User: What is the target?

Reply: A WD repeat-containing protein from Mastigocoleus, possibly just one domain of it. The site spans helices and neighbouring loops.

User: Here is the target: MIGSIDSPNSMVNITAVAQRLVRTIMFSKGQFSLLLARCNSTTRQKQVLSLIREFSPVEIVELSLPNNAETLYNSIASGLDSTLPQGLMVTGLESVRDINQLMISANFMRDEFPKHYNFPIVLWVNDEILRKLIRLAPDFKNWSTTLRFDSLQESLMEPQVLSA
And the starting minibinder: HVSDEDNKERFNELLQQLMELHERMMELFFKMMRNATVHYNDDGDAIRIEFDPELIAEFKRLRRESKALFEELEALNPDFREYYIKFRRRLQ

A model of the two together, with the target as the first chain:
Amino acid sequence: MIGSIDSPNSMVNITAVAQRLVRTIMFSKGQFSLLLARCNSTTRQKQVLSLIREFSPVEIVELSLPNNAETLYNSIASGLDSTLPQGLMVTGLESVRDINQLMISANFMRDEFPKHYNFPIVLWVNDEILRKLIRLAPDFKNWSTTLRFDSLQESLMEPQVLSA
Amino acid sequence: HVSDEDNKERFNELLQQLMELHERMMELFFKMMRNATVHYNDDGDAIRIEFDPELIAEFKRLRRESKALFEELEALNPDFREYYIKFRRRLQ
């Protein structure tokens, strides 16, 4: 399985990734959903987010988690402060010092998300974070719809795509 | 000052204009992204994105008009932003 968007052939489509994320948010129909954007390249993540920040016709807020974040829910609540976007992009999970506790708390507090939010939340995850999410927050993860950018890349080359 | 019925009619007219403008902006966004040329360095990082200049100019013009309409609609109804975002989420 090609699970990386780190090479030019995997991400020939940074504009296609931006399109897919925006389209998916548009079709959320005013409902909470959890979306996982799997990306192992910080550079590519920044490029996609920059396109969305500059040109998205729908209101999408970006939130970068501080490294001392304790819970996902409270970090989002604090970062949004009453703002109600059409979608939320959460980044920086890989930089959280106590990621295990954040994942466990997200699983425990999972019911708070649909109570307070009626828009999709996109978590940008790398492979390490995704494995921790599956292991430590399985009930929270089960609410997710995974936007697998590797499936956007399934017509792309095998390891030679990764070698750029 | 205008009557309450005139204010409601103006609000509805502005809302219709904003909806049409946002539909056009959505179409332009996808067209802009679809037609863009991306230039990569040897490491596979995008270093330059070329957009069709007519599409990007039109998108930016509509974005400015959208902002002006939003401000006018918010002056008529302070909760308009929340209303409109929820409304658009339910439309395709």

Reply: All structures and binding outcomes here come from computation, not experiment. Each mutant is compared with the parent sequence, the best design so far. Mutations always refer to the binder.

User: R81, in helix 3, grazes target E59. Does the R81N mutant lose predicted affinity?

Reply: No, it is preserved. N81 makes no steady contact, suggesting that the arginine contributes little here.

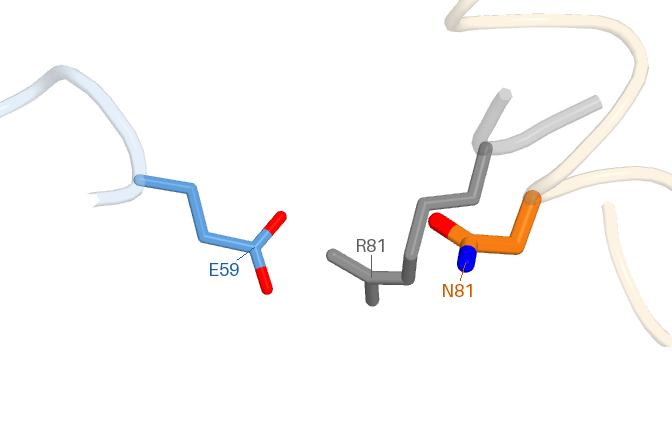
R81N near target E59, with the old side chain gray, the new one orange and target residues blue. Dashes in these pictures mark polar contacts in a single prediction; the text goes by what most predictions agree on, which may be fewer bonds.

User: R88, also in helix 3, hydrogen-bonds to the backbone of target P57. Does R88I weaken modelled binding?

Reply: No, it looks unaffected. Isoleucine cannot make that bond and only brushes target Q86, so the bond seems dispensable.

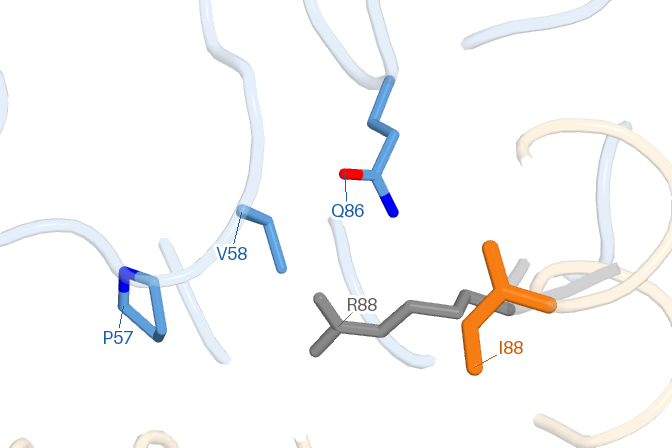
R88I with target P57, V58 and Q86.

User: F30 lies against target Q19, R23 and M26, A36 grazes target T15, and E82 contacts target L84. Briefly: F30T+A36H+E82W and predicted binding?

Reply: Greatly impairs it. The binder shifts. H36 meets target T15 and W82 reaches target L84 and N118, but T30 hardly reaches target Q19. Losing the broad aromatic ring may be responsible, though it is not tested alone.

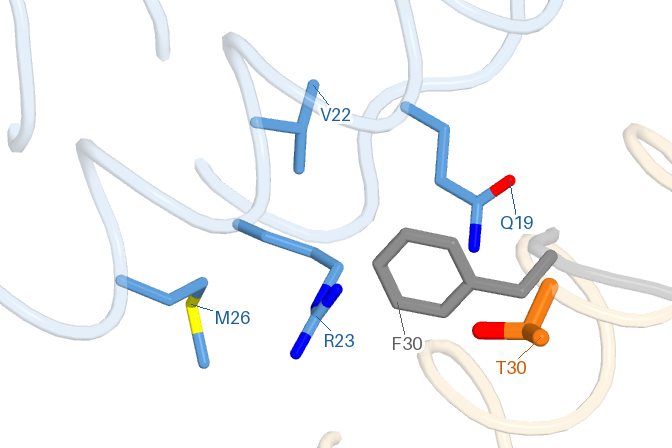
F30T with target Q19, V22, R23 and M26.

User: M33, in helix 1, contacts target T15, Q19, L51 and F55. I85 touches target L84, and R90 has no steady partner. Suppose M33F+I85L+R90V were present. Would predicted binding be poorer?

Reply: No, about as good as before. F33 covers the same residues plus target A18, so a large hydrophobic replacement apparently fits. L85 meets target Q86, and V90 skims target K29.

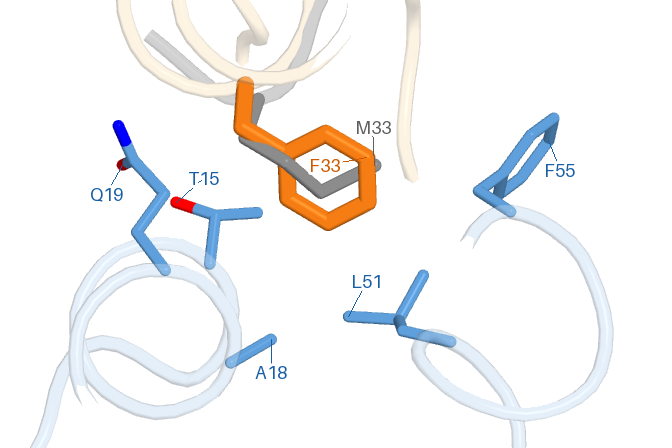
M33F with target T15, A18, Q19, L51 and F55.

User: Binder M26 rests on target M26 and P57, E74 has no steady contact, and E82 touches target L84. Does M26A+E74K+E82Q lose predicted affinity?

Reply: No, it gains affinity and becomes the parent sequence. A26 keeps both contacts, K74 has none, and Q82 adds a hydrogen bond to the backbone of target L84. That bond or the reduced bulk at 26 may help, but the credit cannot be separated.

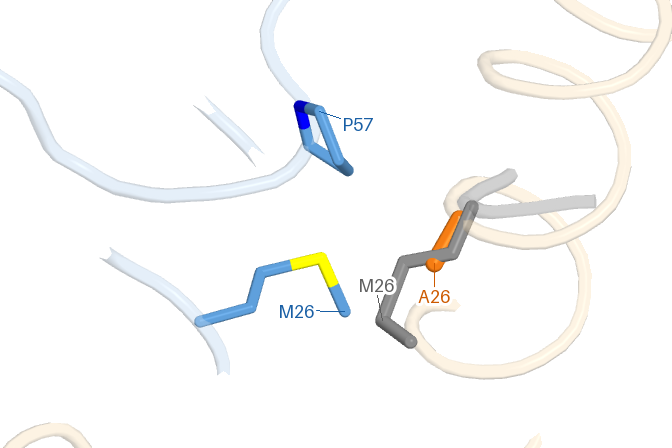
M26A with target M26 and P57.

User: F30 covers target Q19, R23 and M26, while F51 and I56 flank target F55. Does F30L+F51M+I56Q weaken modelled binding?

Reply: Yes, so the parent sequence stays. L30 loses target R23, though its backbone bonds to target Q19. M51 and Q56 still touch target F55, perhaps giving it a less hydrophobic surround. Binder R63 also loses its salt bridge to target E54.

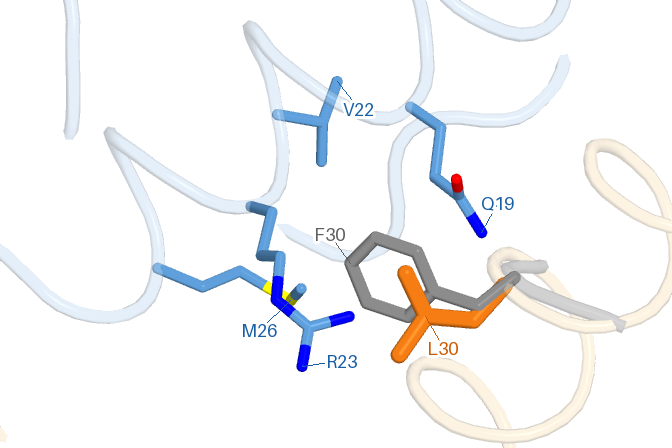
F30L with target Q19, V22, R23 and M26.

User: F30 and F51 have those same partners, and R34 brushes target Q19. Briefly: F30L+R34L+F51D and predicted binding?

Reply: Severely impairs it, leaving no reliable binding arrangement. A charged aspartate beside the ring of target F55 is a plausible culprit, among three mutations.

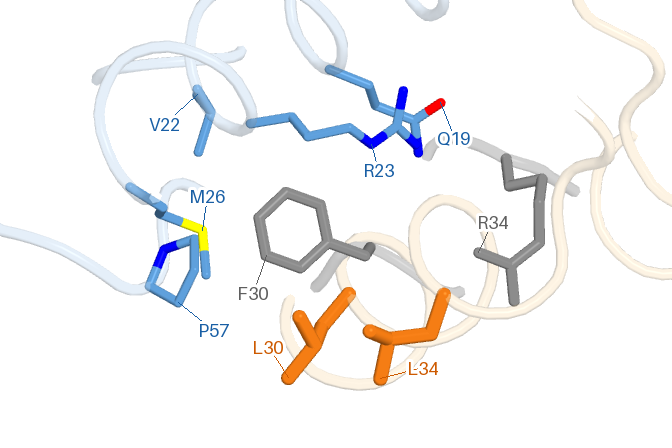
F30L and R34L with target Q19, V22, R23, M26 and P57.

User: A26 touches target M26 and P57, and G44 skims target M11 and R44. R89 contacts target G30 and hydrogen-bonds to target P85 and N118. With A26V+G44N+R89K, would predicted binding be poorer?

Reply: No, about the same. V26 retains both partners, N44 meets target S10, and K89 rests on target G30 and N118. The arginine's hydrogen bonds appear replaceable.

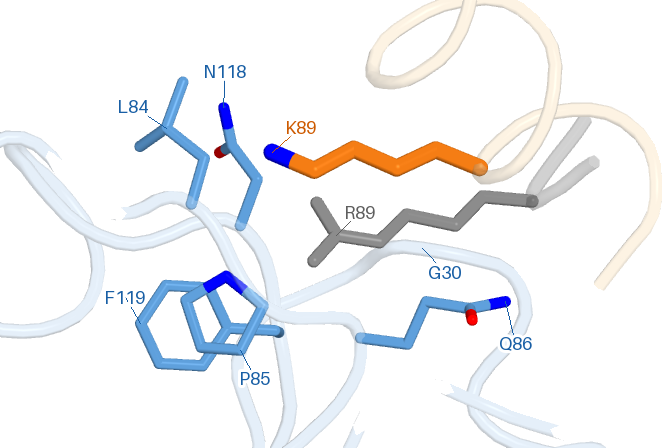
R89K with target G30, L84, P85, Q86, N118 and F119.

User: H39, in strand 1, has no steady target contact. Does H39N lose predicted affinity?

Reply: No, it holds. N39 has none either, as expected outside the interface.

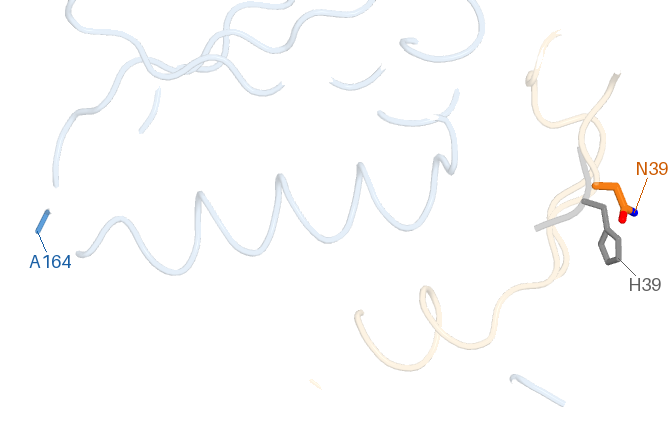
H39N with target A164.

User: F29, in helix 1, spans target Q19, V22, F55, S56 and P57. Y40 contacts target M11, and D43 grazes target R44. Does F29A+Y40V+D43E weaken modelled binding?

Reply: Yes, drastically, and no dependable complex emerges. Removing two aromatic rings probably strips away hydrophobic packing, with F29 the stronger suspect.

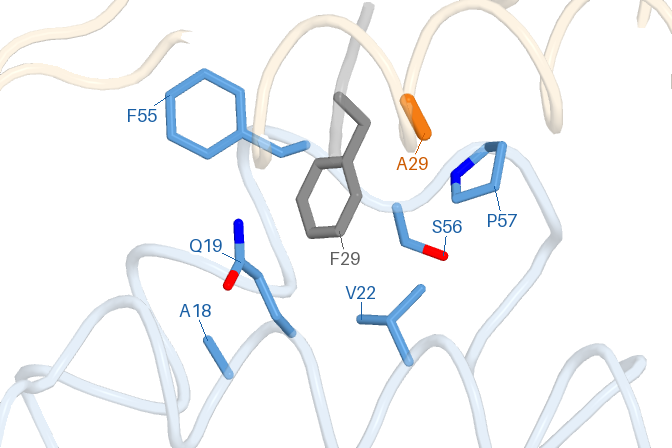
F29A with target A18, Q19, V22, F55, S56 and P57.

User: M33 reaches target T15, Q19, L51 and F55. Briefly: M33S and predicted binding?

Reply: Sharply impairs it. Serine keeps only target T15, including a backbone hydrogen bond, and binder A26 and F29 both lose target P57. This single mutation suggests that a side chain must fill the space between the target helices.

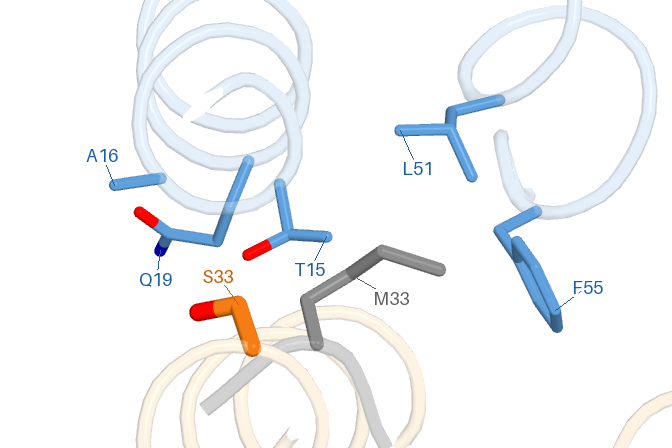
M33S with target T15, A16, Q19, L51 and F55.

User: A26, F29 and F30 together cover target Q19, V22, R23, M26, F55, S56 and P57. Suppose A26S+F29Y+F30E were present. Would predicted binding be poorer?

Reply: Yes, much poorer, with no trustworthy placement of the binder. Two hydroxyls and a charge are probably costly to bury against this largely hydrophobic patch.

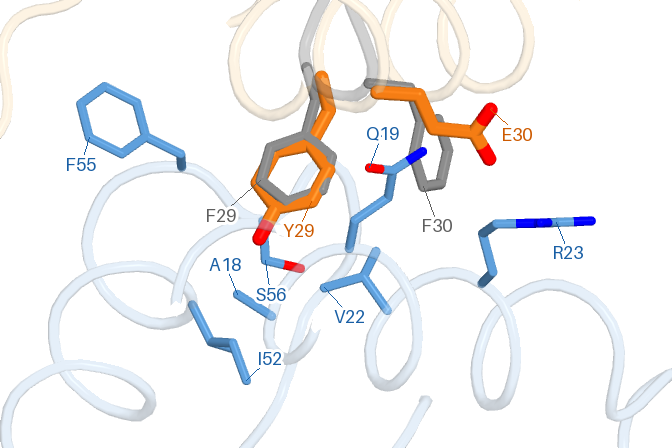
F29Y and F30E with target A18, Q19, V22, R23, I52, F55 and S56.

User: M33 extends to target L51 and F55, D42 has no steady partner, and R63, in helix 2, forms a salt bridge and hydrogen bond with target E54. Does M33L+D42I+R63Y lose predicted affinity?

Reply: Yes, a great deal. L33 touches only target T15 and Q19, while I42 and Y63 make no steady contact. Leucine's shorter reach, the lost charge pair, or both could explain it.

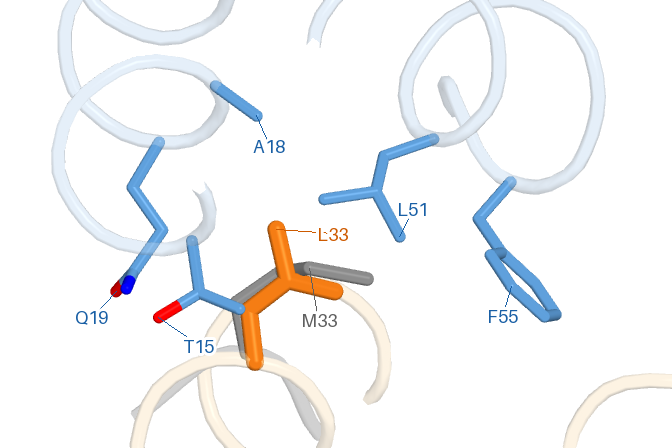
M33L with target T15, A18, Q19, L51 and F55.

User: Y84, in helix 3, makes no steady target contact. Does Y84W weaken modelled binding?

Reply: No, it strengthens it, and this becomes the parent sequence. W84 makes no steady contact either, but binder Q92 gains hydrogen bonds to target I25 and S28, and R88 meets target Q86. Tryptophan may reposition the helix, though its own contacts offer no explanation.

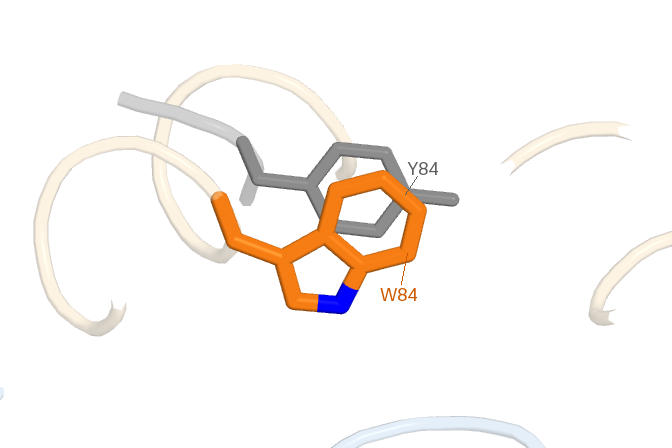
Y84W, with no target residue close enough to draw.

User: A46, in a loop, touches target I14 and bonds through its backbone to target Q47. I56 contacts target F55, and I85 target E59 and P85. Briefly: A46V+I56A+I85S and predicted binding?

Reply: Impairs it. V46 keeps its partners, but A56 loses target F55, and S85 trades its packing for a hydrogen bond to target L84. Binder R63 loses its salt bridge too. Shrinking both isoleucines likely loosens the fit.

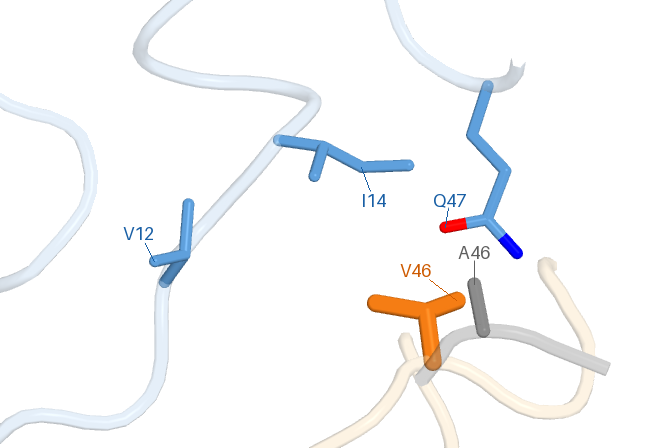
A46V with target V12, I14 and Q47.

User: A26 sits on target M26 and P57, M33 reaches target L51 and F55, and Q82 now bonds to the backbone of target S82. With A26L+M33A+Q82H, would predicted binding be poorer?

Reply: Yes, far poorer. The binder shifts, placing L26 on target V22, R23 and M26. A33 retains only target T15, and H82 just grazes target L84. The resemblance to M33S points to lost bulk at 33, though the others may contribute.

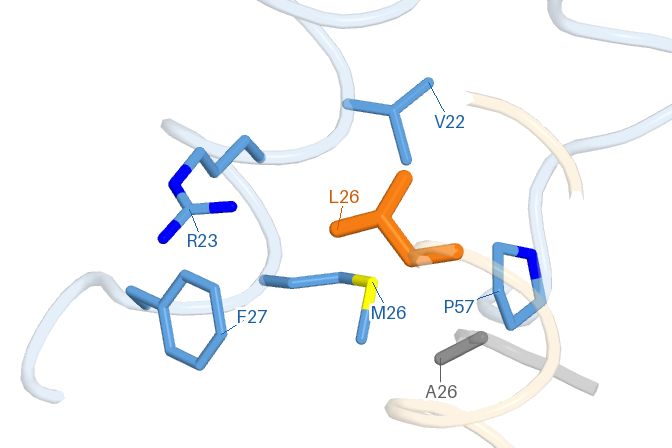
A26L with target V22, R23, M26, F27 and P57.

User: Which design is best overall?

Reply: The one carrying M26A+E74K+E82Q+Y84W, predicted to bind better than the start, with a confidently modelled interface.

Its sequence: HVSDEDNKERFNELLQQLMELHERMAELFFKMMRNATVHYNDDGDAIRIEFDPELIAEFKRLRRESKALFEELKALNPDFRQYWIKFRRRLQ

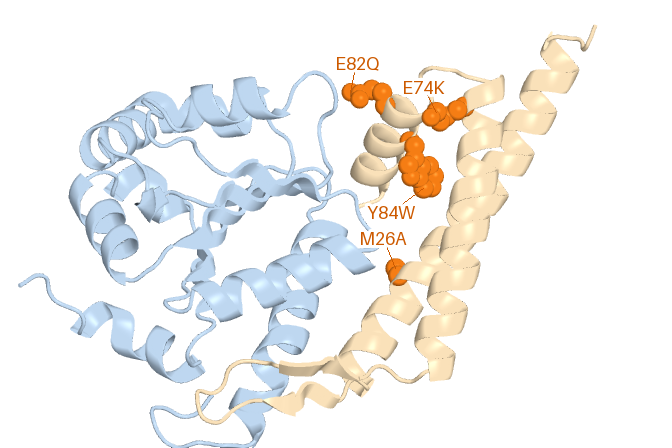
The final complex, target pale blue and binder pale orange, with side chains that differ from the start as orange spheres.

User: What does this target want from a binder?

Reply: The predictions favor hydrophobic cover around target F55 and the helix bearing target T15 to M26. The clearest need is a long or large hydrophobic side chain at binder 33, methionine or phenylalanine, reaching target L51 and F55.

Combined mutations, which are less conclusive, support keeping binder F29, F30, F51 and I56, with R63 facing target E54. Alanine or valine suits binder 26. In helix 3, the predictions favor W84, apparently indirectly, and tolerate substitutions at 81, 88 and 89. They disfavor shrinking the central hydrophobic side chains or replacing them with polar or charged ones.